# Fitting a minibinder to a TetR family regulator

A leucine on one of the target's helices sits in a greasy patch, with methionines and tyrosines for neighbors. The target is a TetR family transcriptional regulator from Bacillota, and an 81-residue helical minibinder is modelled against that patch. The structures and outcomes here are all computer predictions, and none has been measured.

Target sequence: MCKINGNGTTLENIHRAAKAEFLEKGYKDASLRNIVKSVGMTTGAFYGYYKSKEELFEAIVGEHYEYIRNRFIKAQQEFAELPAAQQPEVMSDISGICMYDMLHYAYEHLEECKLILCCSEGTKFAGLIDEMVEIEVEGTHAYQDVLRSLEGPLRISILRWSIF

Starting binder: DDEEIEERIQKIMNKTNEIWDEAYKEVEESDDDDDDDLEKIYKVAKKKVREETGDESDDGYGPSFILQSLLRLELSKEDNQ

Predicted complex (target, then binder):
Amino acid sequence: MCKINGNGTTLENIHRAAKAEFLEKGYKDASLRNIVKSVGMTTGAFYGYYKSKEELFEAIVGEHYEYIRNRFIKAQQEFAELPAAQQPEVMSDISGICMYDMLHYAYEHLEECKLILCCSEGTKFAGLIDEMVEIEVEGTHAYQDVLRSLEGPLRISILRWSIF
Amino acid sequence: DDEEIEERIQKIMNKTNEIWDEAYKEVEESDDDDDDDLEKIYKVAKKKVREETGDESDDGYGPSFILQSLLRLELSKEDNQ
């Protein structure tokens, strides 16, 4: 009620206040008491919505985390399922479209993606980057091994297109 | 609004590809012909990302590390310009 954009639902107000607290302090240092105070609700009323700081953080970022993660995994699977002879021809297109989709999504959900990338230490969401890198490195090594078995002299030139 | 977002996306994608291409070419021009060419490219790319972003962190490596580092840099610039 006391915020300029307080015309939203109670849940929307909780999320807006929570995002501001998490963006300012990071997950670990964020205070549920500060969040409920800024919304003007009691702690008891808040527990009608969420049971913990972790549940609140997941409610804010979980959908966006899953979109980015699943989009990346889908691109890796799509590439890996192609016959080896086709893989060099489409690598740039698959990776480019995936990078574009993830970046476009991030700009549409900028605060939530900033929370995931910069403010999520202490949650399961902090592992997104490491997971993506691990999948990418493993997939690229598999691709490199296939190409070595077929066209040994060309292995390094083909890596130019393996930005995934 | 939508045009500005597209320009920012293209800048990040172009810079990511540029860093990867530079790292690849540096390793390709090397006389060192061992079996870990991919890891060499990642190491060179990580160095170039650190030079571009000023980020000295030891978080992962690989092409997605390049993209993430550039995105984090863009997100940190919101109030400095």

That leucine is the target's Leu103. The binder meets it with Ile9, Ile12 and Met13 from helix 1, and Leu67 and Leu71 from helix 3. Around the edge, binder Glu6 and Ser64 hydrogen-bond to target Tyr100 and Glu136, respectively.

Every change is to the binder. Each variant is built on and compared with the working design, meaning the best so far.

## E6K, D33S and E78Q

E6K, D33S and E78Q are worth a look, because together they impair predicted binding. In helix 1, Glu6 packs against the target's Tyr100 and hydrogen-bonds to it, while lysine only grazes the ring. Position 33, in a loop, has no lasting contact, and position 78 merely brushes target Leu110. The lost bond is the likeliest cause, though the changes are not tested apart.

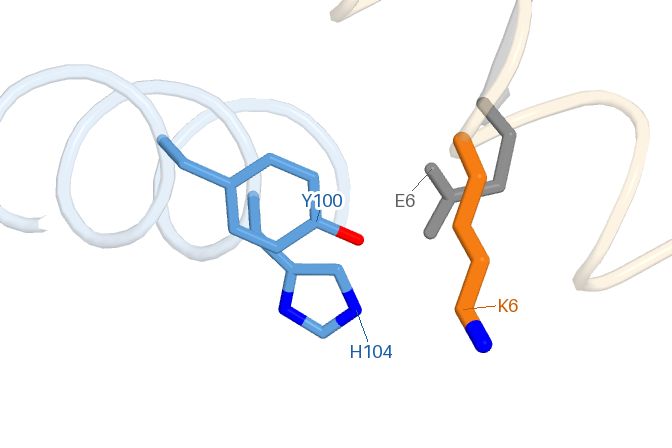
E6K beside target Tyr100 and His104, with the old side chain gray, the new one orange and target residues blue. In every panel, a dashed line is a polar contact in that particular model; the text follows the consensus of the predictions, so the two can differ.

## E28Q, L38Q and R72E

For E28Q, L38Q and R72E, the prediction is unfavorable. Leu38, in helix 2, rests on the target's Thr140 and Leu159, and polar glutamine keeps only Thr140. Position 72 still meets target Cys118 despite its reversed charge, and position 28 has little contact to lose. Thinner hydrophobic packing may explain the result.

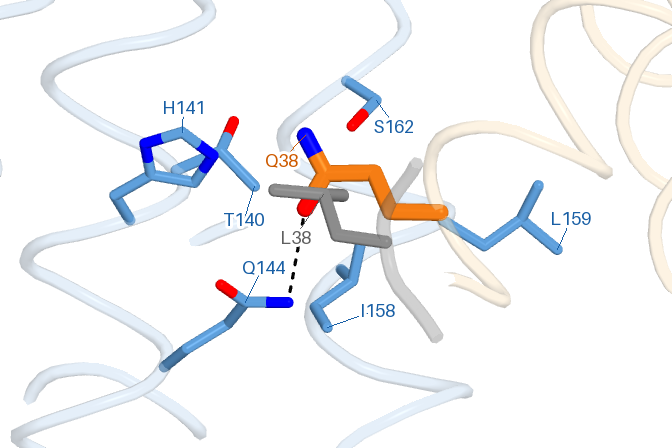
L38Q with target Thr140, Gln144 and Leu159.

## E6I and D35N

The way I see it, E6I with D35N is a large loss for predicted binding. Isoleucine cannot hydrogen-bond to the target's Tyr100 and hardly reaches it. D35N gives up only a faint loop contact with target Arg148. Both replacements of Glu6 lose the same bond, which suggests that it matters.

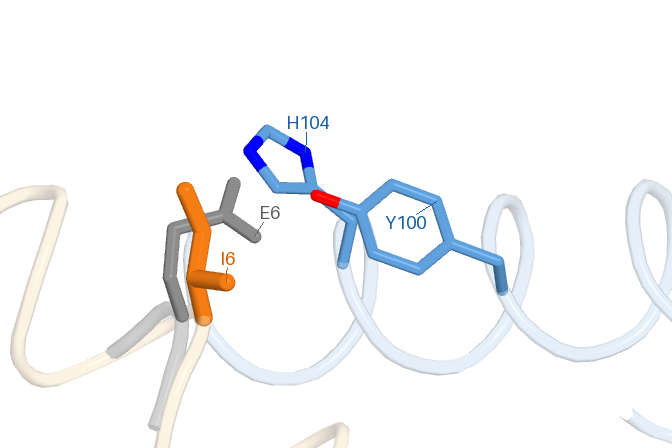
E6I near target Tyr100 and His104.

## G62E

My guess from the model is that G62E weakens binding. Gly62, in the loop before helix 3, just brushes the target's Glu136. Glutamate packs on target Val133 instead, and the binder shifts position. Placing one acid near another plausibly causes repulsion.

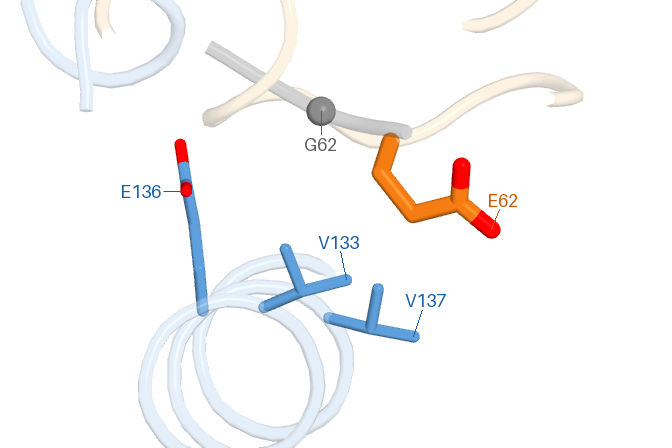
G62E among target Val133, Glu136 and Val137.

## D21N

The D21N variant is predicted to perform on par with the working design. Asp21, in helix 1, forms a salt bridge with the target's Arg160, which neutral asparagine gives up. Exposed salt bridges often add little because water competes for both partners, and that may apply here. Asp21 stays.

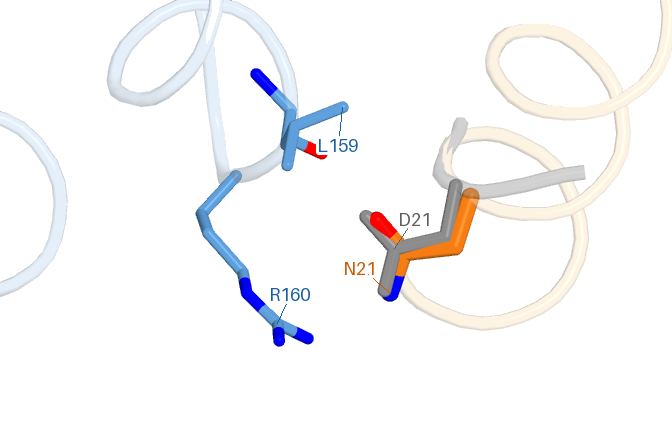
D21N beside target Leu159 and Arg160.

## D59S, G62S and R72K

D59S, G62S and R72K deserve a look, because together they improve predicted binding. Both loop serines gain hydrogen bonds to target acids, Ser59 to Asp130 and Ser62 to Glu136. In helix 3, Lys72 lies on target Leu117, where arginine meets Cys118. Neutral hydroxyls seem to suit this acidic stretch, although no single change can take the credit. All three enter the working design.

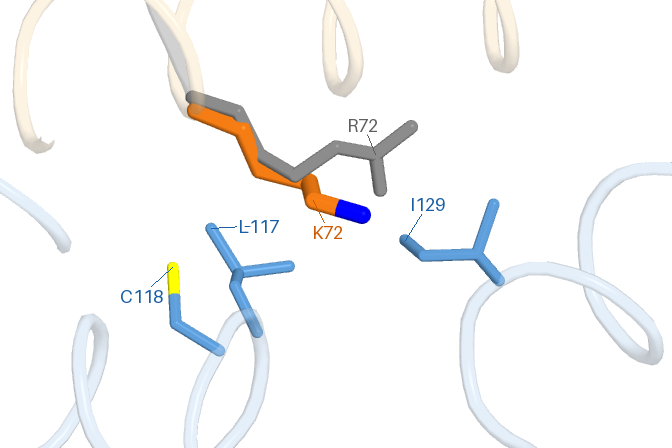
R72K with target Leu117, Cys118 and Ile129.

## N17F, L67Y and K72V

N17F, L67Y and K72V together get an unfavorable forecast. Phe17 trades the target's Phe164 for Met99 and Ile163, and Val72 touches target Leu117 and Cys118. In helix 3, Tyr67 keeps target Met99 but leaves Leu103 for Met102. The bulky, polar-tipped ring may fit the core less well than leucine, though the other changes could contribute.

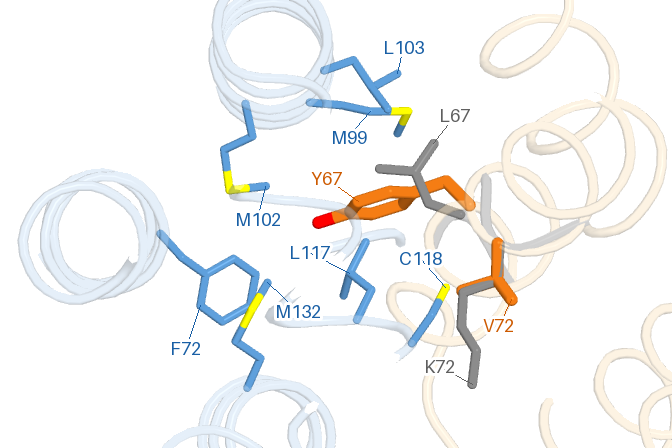
L67Y and K72V with target Met99, Met102, Leu103, Leu117 and Cys118.

## Y24Q and S64M

As I read it, Y24Q with S64M is a gain for predicted binding. Position 24, in helix 1, packs on the target's Arg160 either way. At the start of helix 3, Met64 gives up serine's side-chain hydrogen bond to target Glu136 but keeps the backbone one, and reaches target Phe72, Met102 and Met132. A flexible, oily side chain appears to fill a pocket that serine leaves open. Both changes are kept.

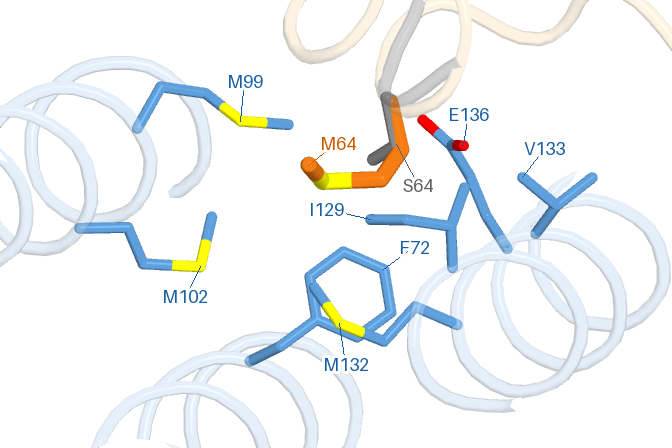
S64M among target Phe72, Met102, Met132 and Glu136.

## Q24Y

I expect Q24Y to leave binding about unchanged. The restored tyrosine trades packing on the target's Arg160 for packing on Leu159 and a hydrogen bond to the Ser157 backbone. Since undoing Y24Q costs nothing clear, S64M probably accounts for the preceding gain. Gln24 remains.

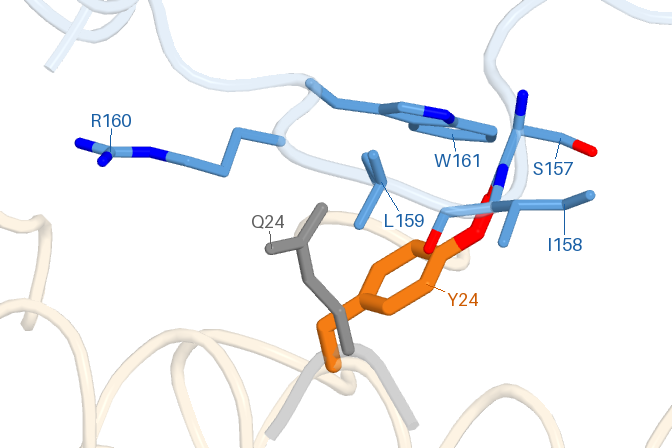
Q24Y beside target Ser157, Leu159 and Arg160.

## I9M, L67V and L75E

The variant with I9M, L67V and L75E performs far worse than the working design in the prediction. The model cannot place it reliably, so there are no new contacts to read. In the working design, Ile9 nestles among the target's Tyr100, Leu103, His104 and Tyr107. Leu67 covers target Met99 and Leu103, and Leu75 meets target Leu110 and Lys114. Disturbing all three hydrophobic contacts at once may simply be too much.

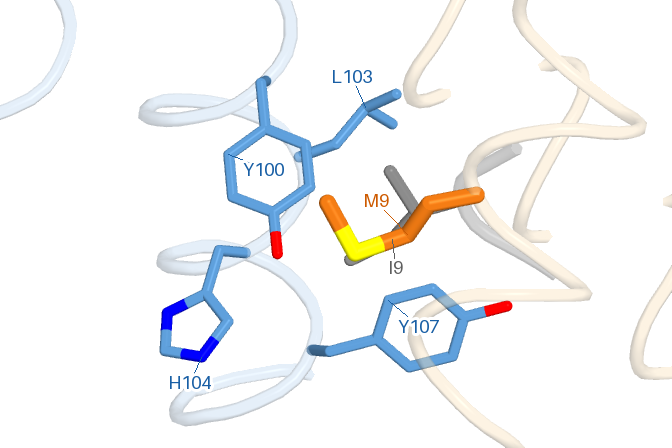
I9M with target Tyr100, Leu103, His104 and Tyr107.

## L67V and E74R

L67V and E74R merit a look, because the pair sharply impairs predicted binding. The shorter Val67 keeps the target's Leu103 but loses Met99, and the binder shifts, taking its Gln24 off target Arg160. Position 74 only skims target Tyr107 with either charge. I suspect the valine, which has less reach than leucine and favors helices less, but the charge reversal cannot be excluded.

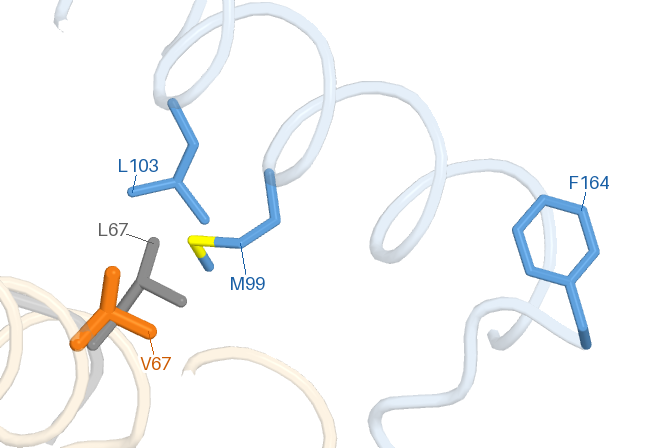
L67V with target Met99, Leu103 and Phe164.

## I12M, Q24W and D33V

For I12M, Q24W and D33V, the computed verdict is unfavorable. Met12 keeps the target's Leu103 and adds Tyr107, while binder Leu71 loses both. Trp24 leaves target Arg160 for Ile156 and Ser157, and Val33 stays clear of the target. The methionine may crowd Leu71 out, but this is not tested alone.

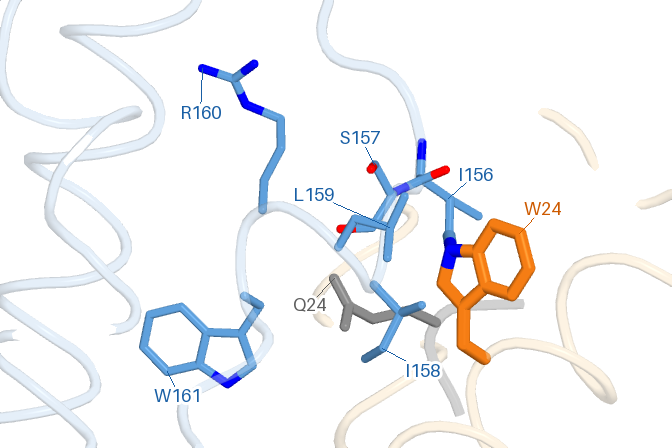
Q24W near target Ile156, Ser157 and Arg160.

## R8L

To my eye, R8L is a non-event for predicted binding. Both side chains lie against the target's Tyr107 from helix 1. Arginine's hydrocarbon stem probably supplies what leucine would, with the charge counting for little. Arg8 stays.

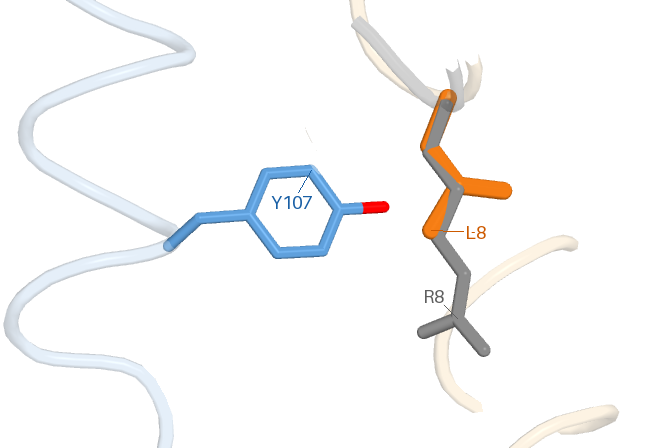
R8L against target Tyr107.

## I9L and L75R

My reading of the model is that I9L with L75R greatly weakens binding. No trustworthy binding arrangement emerges. Leucine branches differently from isoleucine, which could matter beside the target's Leu103 and its aromatic neighbors, and arginine would bring positive charge near target Lys114. Positions 9 and 75 only ever change together, so their effects cannot be separated.

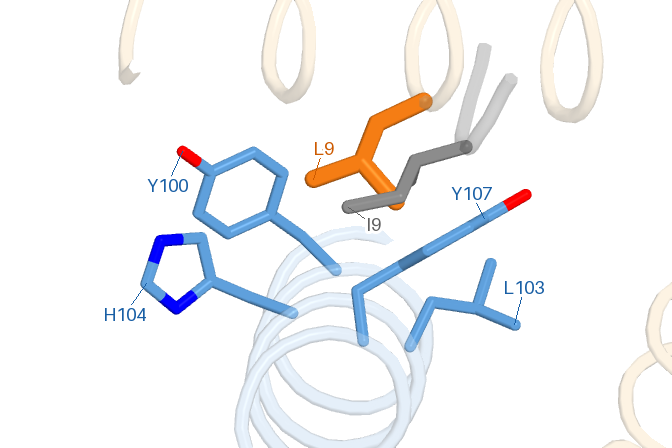
I9L with target Tyr100, Leu103, His104 and Tyr107.

## G60K

The G60K variant is predicted to perform better than the working design. Gly60, in the loop before helix 3, scarcely touches the target's Val133, whereas lysine packs on target Val137. Its long stem likely covers exposed hydrophobic surface. The positive charge may also suit this acidic helix, though no steady salt bridge appears. Lys60 joins the working design.

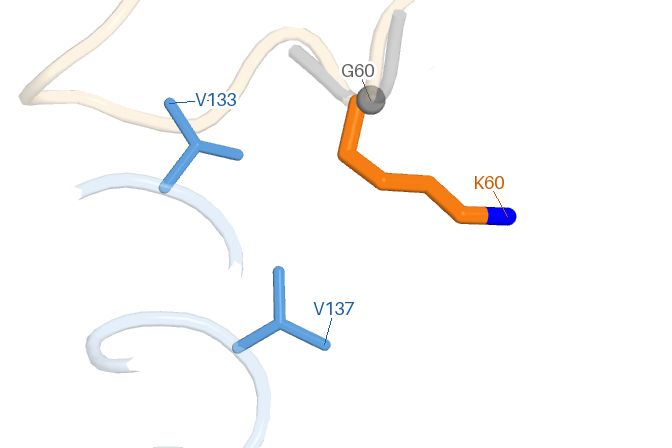
G60K beside target Val133 and Val137.

## S62Q

S62Q is worth a look, because it hardly moves predicted binding. Glutamine swaps serine's hydrogen bond to the target's Glu136 for one to Thr140, and packs on Glu136 and Val137. Binder Lys60 gains a salt bridge with target Glu134, but binder Tyr42 and Phe65 lose target Val137 and Val133, respectively. The exchanges seem to cancel, and Ser62 stays.

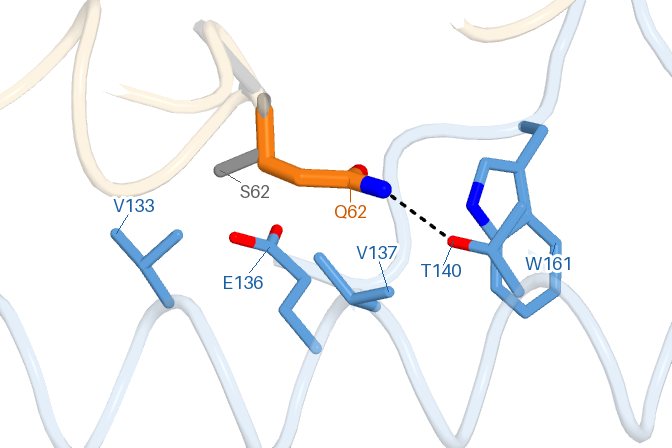
S62Q with target Glu136, Val137 and Thr140.

## R8Y and L38F

R8Y with L38F comes out unfavorable in the model. Tyr8 packs on the target's Tyr107 as arginine does. Phe38 keeps leucine's contacts with target Thr140 and Gln144 and adds Leu159. The contacts do not explain the loss.

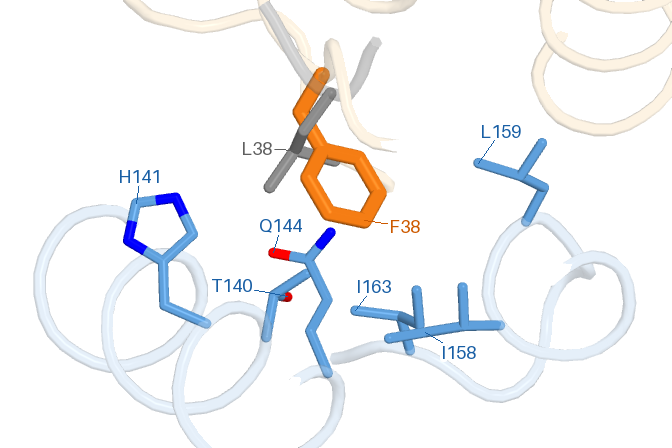
L38F among target Thr140, Gln144 and Leu159.

## Q10I, P63N and L71F

The way I see it, Q10I, P63N and L71F add up to a loss for predicted binding. Phe71 keeps the target's Leu103, Tyr107 and Leu117 and adds Ala106 and Leu110. Asn63 hydrogen-bonds to target Glu136 but loses proline's contact with Ile163, which Ile10 only grazes. Meanwhile, binder Glu6 comes off target Tyr100 and binder Phe65 off Val133. Those losses may outweigh the added packing.

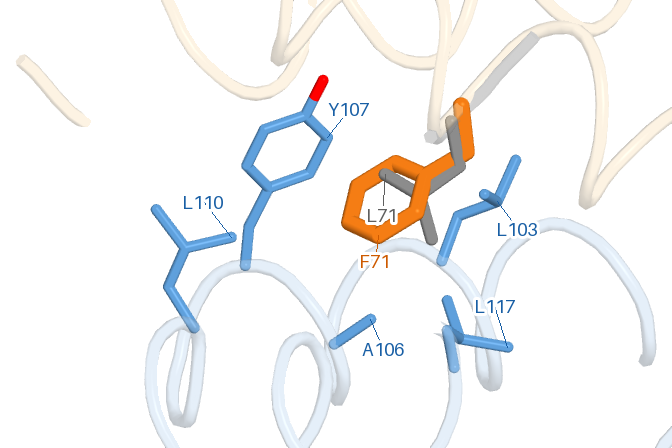
L71F with target Leu103, Ala106, Tyr107, Leu110 and Leu117.

## The resulting design

The best design carries Y24Q, D59S, G60K, G62S, S64M and R72K. It is predicted to bind far better than the starting binder, and its interface is modelled with confidence.

Final binder: DDEEIEERIQKIMNKTNEIWDEAQKEVEESDDDDDDDLEKIYKVAKKKVREETGDESDSKYSPMFILQSLLKLELSKEDNQ

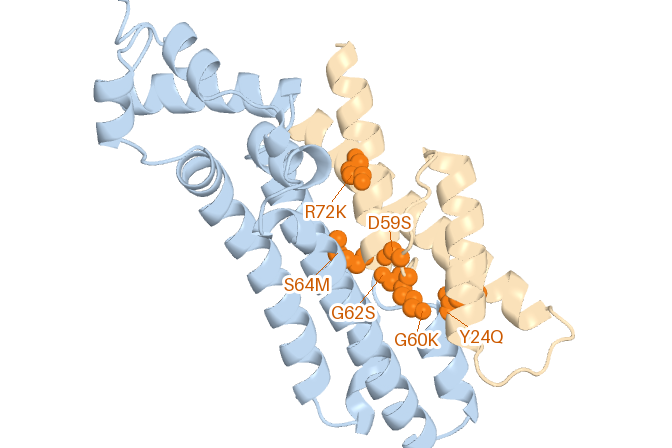
The whole complex, with the target pale blue, the binder pale orange and side chains that differ from the start as orange spheres.

## What this target wants

The predictions favor well-fitted hydrophobic side chains around the target's Leu103, supplied by binder Ile9, Ile12, Met13, Leu67 and Leu71, with Leu75 reaching toward target Leu110. They also favor methionine at binder position 64, which ends up among target Phe72, Met99, Met102 and Met132.

At the edges, they favor keeping binder Glu6 bonded to target Tyr100 and binder Leu38 against target Thr140. Along the target's acidic helix, the preferred binder loop has serine at 59, lysine at 60 and a neutral polar residue, serine or glutamine, at 62. There is some freedom elsewhere in the binder: position 8 accepts arginine or leucine, 21 aspartate or asparagine, and 24 glutamine or tyrosine.

The predictions argue against an acid at binder position 62. With less certainty, because these changes come in groups, they also discourage replacing Glu6, resizing Leu67, reshaping Ile9 or putting a charge at 75. Extra bulk at 38 or 71 adds contacts, yet the variants carrying it are predicted to bind less well.